A nanobody against a RinA family transcriptional activator

A tryptophan on a helix near the end of the chain stood at the centre of this binding site, with a phenylalanine and a pair of lysines nearby. The target was a RinA family phage transcriptional activator from Garciella nitratireducens, possibly just one domain of it, and the binder was a nanobody of 113 residues. Every structure and every effect on binding described here came from computer prediction, not from measurement.

The target sequence: MNNMYKKTIRLLGDYNAMKAHIQKLKRDIENIDYIGVSASSTEDTVSKTNKFYSAVENEVVDREKFVENTTKEIKRLELEVKNIDEAYKILSDKEKKVIKLKYFETNNNEWFKIAWKVGYSEQHCRRIRNHAVKKMEKVIFGK

The starting nanobody: QVQLQESGGGLVQAGGSLRLSCAASGNTFGINSMGWYRQAPGKEREFVAAITRGGSTLYADSVKGRFTISRDNAKNTVYLQMNSLKPEDTAVYYCASPSNGYWGQGTQVTVSS

Predicted complex (target, then binder):
């Protein structure tokens, strides 16, 4: 059983979701004031020396931790997307068309529709996909 | 065992219309979908439209909104209504069921400007 082959298919299936998630995480950083500053204004009392300073310090640390963790996740996802993009570049024209239609386009990716668009049987399209995934696996996971 | 015969091609002025027909004869039991491809000189054959036995349709982006595919199951015939024709629609049009390996001989459509 080739676990890296199955991982490659999972990555391809997640390609659009990863790209969308990168954009969402970037917006989270840009809009930190709306997600990272939930002021407990009901807890802001006249006794500000203890609670106020502690809440402000905790929020600054929390925002810095959020930005750090979110940036790390963005970079991880960007690397995965880039690895897929580089692996895609080595495919033949037929392989590129089948992979693009199956995994990268946002339209319906049913094998019936792909087969009609490329002019082959569904079985032949699946064989092309399988060969392409094997090539991409080597690029993404090969040592 | 299946023969596909196109008809309805010809010369038409830009903006005009044509209706292609594709009659399937022989043992058509295993054919679930039929459709059209076209090939202009010096270009790769490209998908145009397909229709299933149940009536679901698929179109290439370049013809969507201008071409309509339909079928008459009683006659085993598929039609391609081509409206608002453009010179770039000029090609040999092939009826096909590529999963089964069936292709027609092709019919010429020429759109003059």
């Amino acid at each position: 059983m080739n676990n890296m082959y199955k991982k490659t298919i999972r990555l391809l299936g997640d390609y659009n979701a990863m790209k969308a998630h990168i954009q969402k995480l970037k917006r989270d950083i840009e809009n930190i004031d709306y997600i990272g500053v939930s002021a407990s204004s009901t807890e802001d009392t006249v006794s500000k020396t203890n609670k106020f300073y502690s809440a402000v310090e905790n929020e600054v640390v929390d925002r810095e931790k959020f930005v750090e963790n979110t940036t790390k996740e963005i970079k991880r996802l960007e690397l995965e997307v880039k690895n897929i993009d580089e692996a895609y570049k080595i495919l033949s024209d037929k392989e590129k068309k089948v992979i693009k239609l199956k995994y990268f386009e946002t339209n319906n990716n049913e094998w019936f529709k792909i087969a009609w668009k490329v002019g082959y049987s569904e079985q032949h399209c699946r064989r092309i996909r399988n060969h392409a995934v094997k090539k991409m696996e080597k690029v993404i996971f090969g040592k | 065992q299946v023969q596909l015969q196109e008809s309805g091609g010809g010369l038409v002025q830009a903006g005009g219309s044509l209706r292609l027909s594709c009659a399937a004869s022989g043992n058509t039991f295993g054919i679930n979908s039929m459709g059209w491809y076209r090939q202009a000189p010096g270009k790769e054959r490209e998908f145009v439209a397909a229709i299933t036995r149940g009536g679901s349709t698929l179109y290439a982006d370049s013809v969507k909104g201008r071409f309509t595919i339909s079928r008459d199951n009683a006659k085993n015939t598929v039609y391609l209504q081509m409206n608002s024709l453009k010179p770039e629609d000029t090609a040999v049009y092939y009826c096909a069921s590529p999963s089964n390996g069936y292709w027609g001989q092709g019919t010429q459509v020429t759109v003059s400007s």

Residues are numbered sequentially along each chain, not by an antibody scheme. In the starting model, the target's Trp116 was surrounded by the nanobody's Ser33 in CDR1, Tyr37 and Phe47 in the framework, Ala50 in CDR2 and Pro98 in CDR3. Ser33 formed a hydrogen bond to the tryptophan, and Tyr37 formed one to its backbone. Along the same target helix, Phe112 met the nanobody's Thr52, Lys113 met Leu58, and Lys117 met Phe47. In the target loop that followed, Gly119 lay against Tyr37 and Pro98, and Ser121 against Ser99.

All mutations were in the nanobody. Each mutant was built on, and compared with, the best design so far, called the parent.

The first mutant, p.Gly35Tyr in CDR1, was a much poorer predicted binder. Gly35 had only grazed the target's Trp116, and with tyrosine there the complex could not be modelled with confidence. Glycine has no side chain, so a large ring probably took up space that the tryptophan needed.

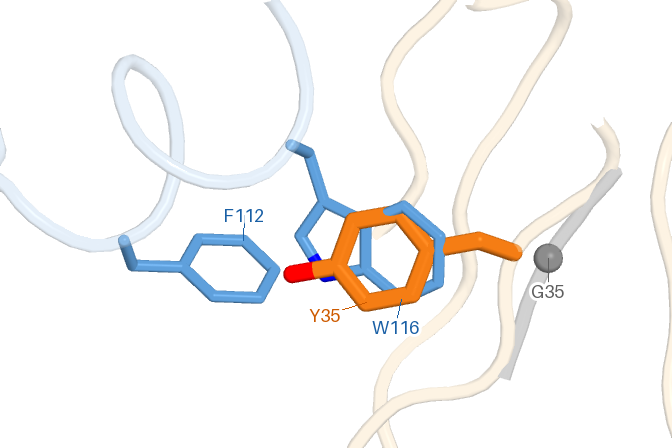
The p.Gly35Tyr mutant laid onto the parent's pose near Phe112 and Trp116, with the old side chain gray, the new one orange and target residues blue. In every panel, a dashed line is a polar contact in that particular model; only those that persist from model to model count as bonds in the text.

In CDR3, p.Pro98Ile gave a better predicted binder and became the parent. Proline had rested on the target's Trp116 and Gly119, whereas isoleucine rested on Trp116 and Ala115. Elsewhere, the nanobody's Ala96 came into contact with Trp116, and Leu58 replaced Phe47 against the target's Lys117. A branched hydrocarbon side chain may have fitted this nonpolar patch of helix more closely than the proline ring did.

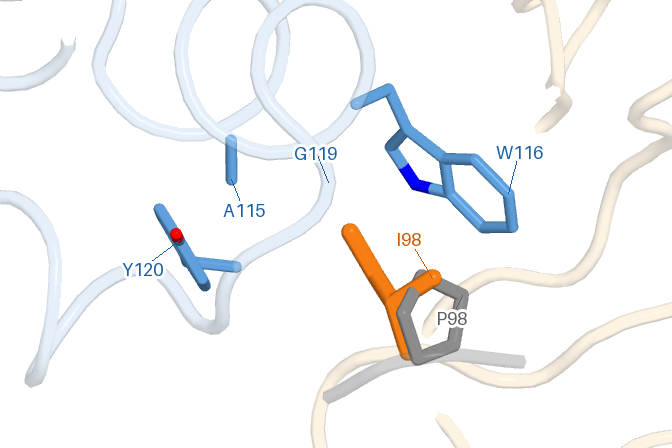
The p.Pro98Ile mutation beside the target's Ala115, Trp116, Gly119 and Tyr120.

Back in CDR1, p.Ser33Ile made the nanobody a far poorer predicted binder. In the parent, Ser33 touched the target's Phe112 and Trp116 and hydrogen-bonded to the latter, but the mutant had no reliable placement. Isoleucine is bulkier and lacks a hydroxyl, so crowding, loss of the hydrogen bond or both could have been responsible.

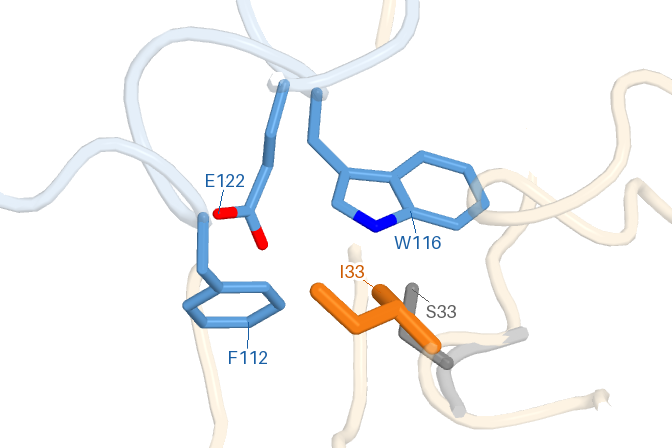
The p.Ser33Ile mutant laid onto the parent's pose, with the target's Phe112, Trp116 and Glu122.

With p.Ile98Trp, the result was a much poorer predicted binder. The isoleucine had fitted against the target's Ala115 and Trp116, and no convincing complex emerged once it was replaced. Both residues are hydrophobic, which suggested that the broad, rigid indole was too large or poorly shaped for the space.

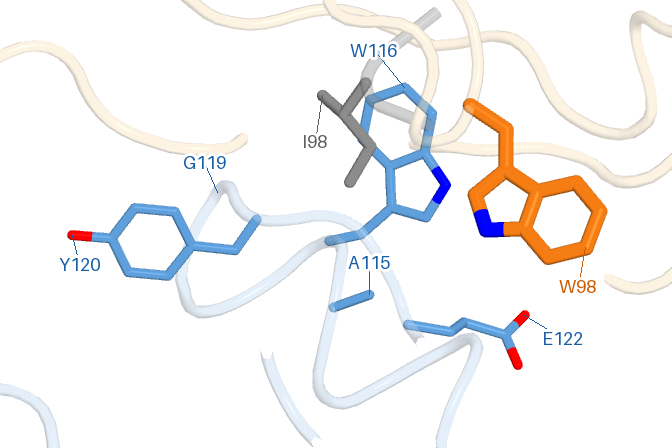
The p.Ile98Trp mutant laid onto the parent's pose among the target's Ala115, Trp116, Gly119, Tyr120 and Glu122.

The CDR1 mutation p.Phe29Ser left predicted binding about the same. Neither side chain made lasting contact with the target, which probably explained why so large a chemical change mattered so little. The parent was kept.

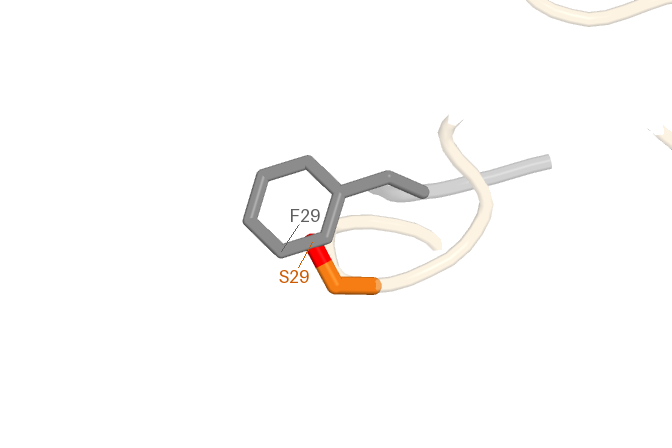
The p.Phe29Ser mutation, with no target residue close enough to be drawn.

In CDR3, p.Ser99Glu produced neither a better nor a poorer predicted binder. Serine had brushed the target's Ser121, and glutamate brushed both Ser121 and Glu122, while the nanobody's Ser33 lost its contact with Phe112. An acid has little to gain from a neighbouring acid, and these contacts may have been too light to matter either way. The mutation was not retained.

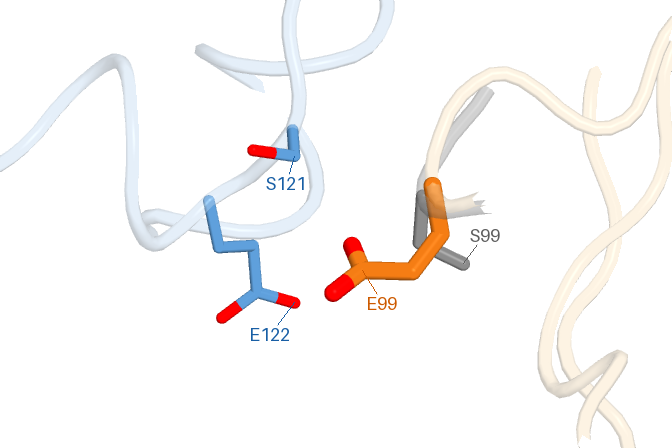
The p.Ser99Glu mutation near the target's Ser121 and Glu122.

The CDR2 mutant p.Leu58Phe was a poorer predicted binder. Leucine had lain against the target's Phe112, Lys113 and Lys117, while phenylalanine kept the first two and lost Lys117. Lysines offer long hydrocarbon stems for packing, and a flat ring perhaps settled among them less well than a branched chain.

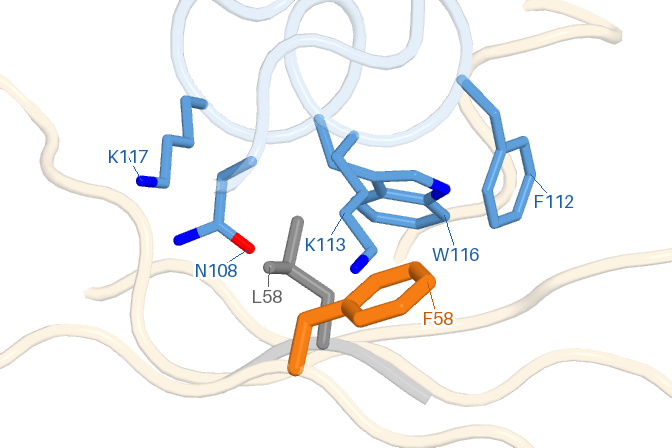
The p.Leu58Phe mutation with the target's Asn108, Phe112, Lys113, Trp116 and Lys117.

Combining p.Ser33Arg, p.Ile98Val and p.Ser99Asp yielded a far poorer predicted binder, with no trustworthy model of the complex. Arginine put a long, charged chain where serine had bonded to the target's Trp116, valine shortened the side chain against Ala115 and Trp116, and aspartate added a charge near Ser121. Position 33 was a plausible suspect given the isoleucine result, but the three effects could not be separated.

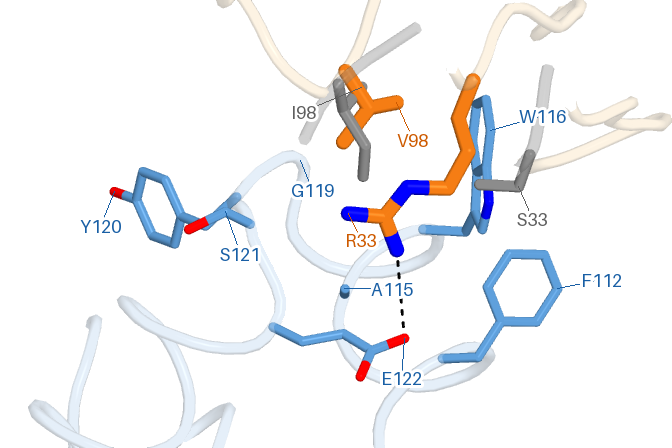
The p.Ser33Arg and p.Ile98Val mutations near the target's Phe112, Ala115, Trp116 and Gly119 to Glu122.

The p.Gly35Ala mutant was a much poorer predicted binder. Only a methyl group had been added where glycine skimmed the target's Trp116, yet the nanobody no longer found a dependable position. Together with the tyrosine result, this suggested that the value of Gly35 lay in the room it left, although its backbone flexibility might also have mattered.

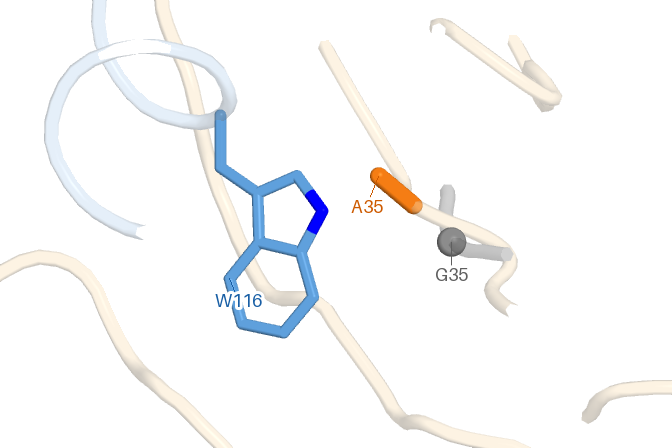
The p.Gly35Ala mutation next to the target's Trp116.

Together, p.Ser33Ile, p.Gly35Met and p.Ala50Val made a far poorer predicted binder. All three enlarged small residues bordering the target's Trp116, and the resulting complex was too uncertain to interpret. Isoleucine at position 33 had already caused a large drop alone, so little could be learned about the other two mutations.

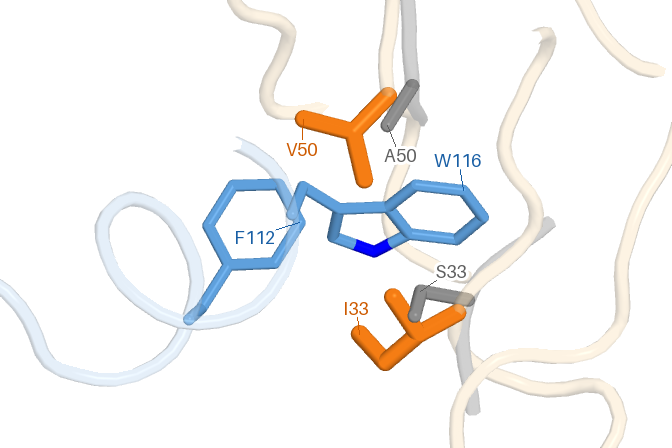
The p.Ser33Ile and p.Ala50Val mutations laid onto the parent's pose beside the target's Phe112 and Trp116.

A much poorer predicted binder came from p.Ser33Phe. An aromatic ring might seem a natural partner for the target's Phe112 and Trp116, both of which the serine had touched, but no credible arrangement appeared. Like isoleucine, phenylalanine added bulk and removed the hydroxyl, supporting the inference that this position needed a small hydrogen-bonding residue.

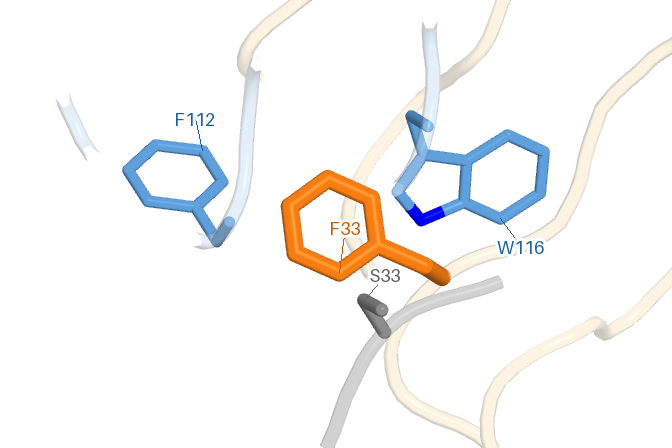
The p.Ser33Phe mutation beside the target's Phe112 and Trp116.

At the base of CDR3, p.Ala96Ile gave a poorer predicted binder. Isoleucine touched the target's Trp116 just as alanine had, but the nanobody's Ile98 shifted from Ala115 to Tyr120 on the target. The extra bulk may have nudged the loop away from a more favourable fit on the helix.

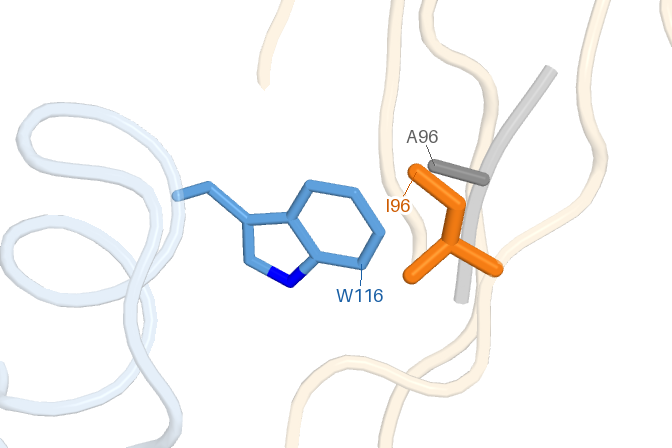
The p.Ala96Ile mutation against the target's Trp116.

The mutant carrying p.Ala50Trp, p.Ser56Asp and p.Ala96Val was a far poorer predicted binder and could not be placed with any certainty. In the parent, both alanines lay against the target's Trp116, while Ser56 in CDR2 made only glancing contact with Phe112. Crowding around the target's tryptophan was a likely cause, though no single mutation could be blamed.

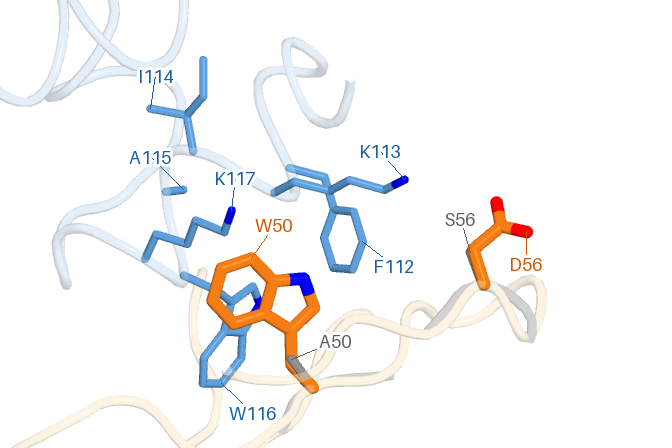
The p.Ala50Trp and p.Ser56Asp mutations laid onto the parent's pose along the target's Phe112 to Lys117.

On its own, p.Ala50Leu resulted in a much poorer predicted binder. Alanine's methyl group had sat against the target's Trp116, and with leucine no well-defined complex was found. Since the position stayed nonpolar, size was the likelier problem, in keeping with the combined mutants that had placed valine or tryptophan there.

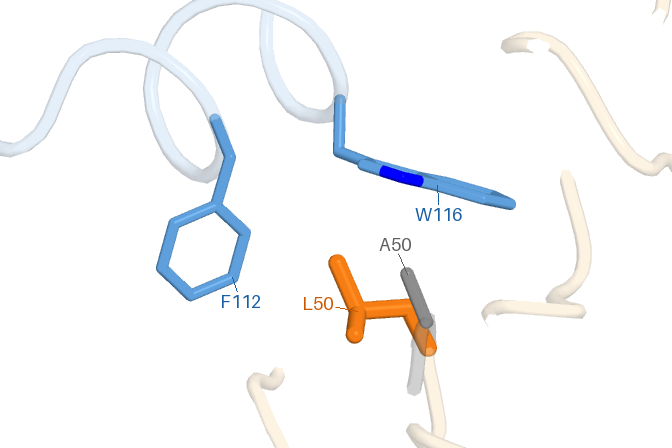
The p.Ala50Leu mutation near the target's Phe112 and Trp116.

In CDR2, p.Leu58Val made a better predicted binder, which became the new parent alongside the inherited Ile98. Valine kept leucine's contacts with the target's Phe112, Lys113 and Lys117, and the nanobody's Phe47 regained its contact with Lys117. The shorter side chain may have let the helix settle closer to the framework, a reading that also fitted the decline with the larger phenylalanine.

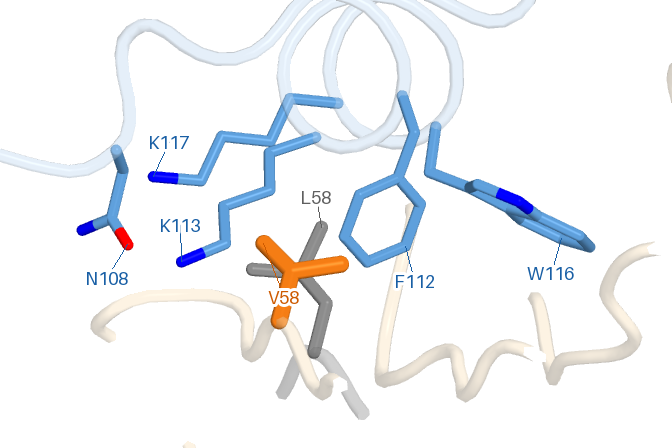
The p.Leu58Val mutation with the target's Asn108, Phe112, Lys113, Trp116 and Lys117.

The combination of p.Phe29Ser, p.Thr57Met and p.Ser99Asn was a better predicted binder, and all three mutations were carried forward. Position 29 remained out of steady contact, and Met57 in CDR2 only brushed the target's Phe112 and Lys113, as threonine had. Ser99 had no persistent partner in this parent, but Asn99 lay against the target's Glu122 and hydrogen-bonded to both its side chain and its backbone. An amide can donate hydrogen bonds to a carboxylate, which the glutamate tried earlier would not normally do. That made Asn99 a plausible source of the gain, but it was never tested alone.

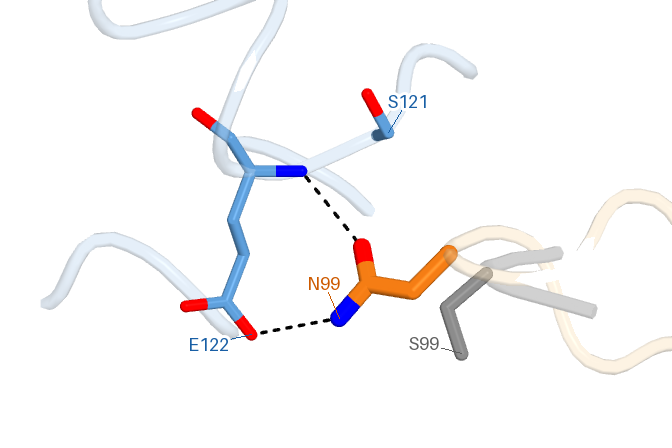
The p.Ser99Asn mutation beside the target's Ser121 and Glu122.

This last mutant was the best design overall and a much better predicted binder than the starting nanobody, with a confidently modelled interface. It carried p.Phe29Ser, p.Thr57Met, p.Leu58Val, p.Pro98Ile and p.Ser99Asn.

The final nanobody: QVQLQESGGGLVQAGGSLRLSCAASGNTSGINSMGWYRQAPGKEREFVAAITRGGSMVYADSVKGRFTISRDNAKNTVYLQMNSLKPEDTAVYYCASINNGYWGQGTQVTVSS

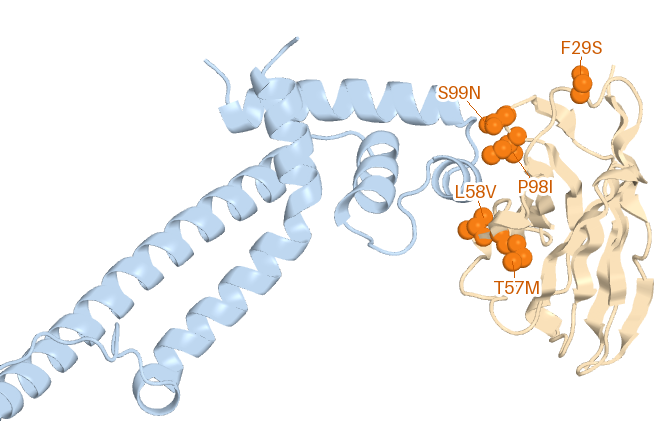
The whole final complex, with the target pale blue, the nanobody pale orange and the side chains that differ from the start as orange spheres.

Above all, the predictions favoured a binder that left room for the target's Trp116. That meant keeping the nanobody's Gly35, Ala50 and Ala96 small, and keeping Ser33 for its size and hydrogen bond. Tyr37 and Phe47 completed the pocket and Thr52 met the target's Phe112, although none of these was varied.

Around the pocket, the predictions favoured modest branched side chains: isoleucine at 98 against the target's Ala115 and Trp116, and valine at 58 against Phe112 and Lys113. More tentatively, they supported a neutral hydrogen-bond donor such as asparagine at 99, facing the target's Glu122. The changes to avoid were large aromatic rings at 58 or 98 and added bulk at 33, 35, 50 or 96.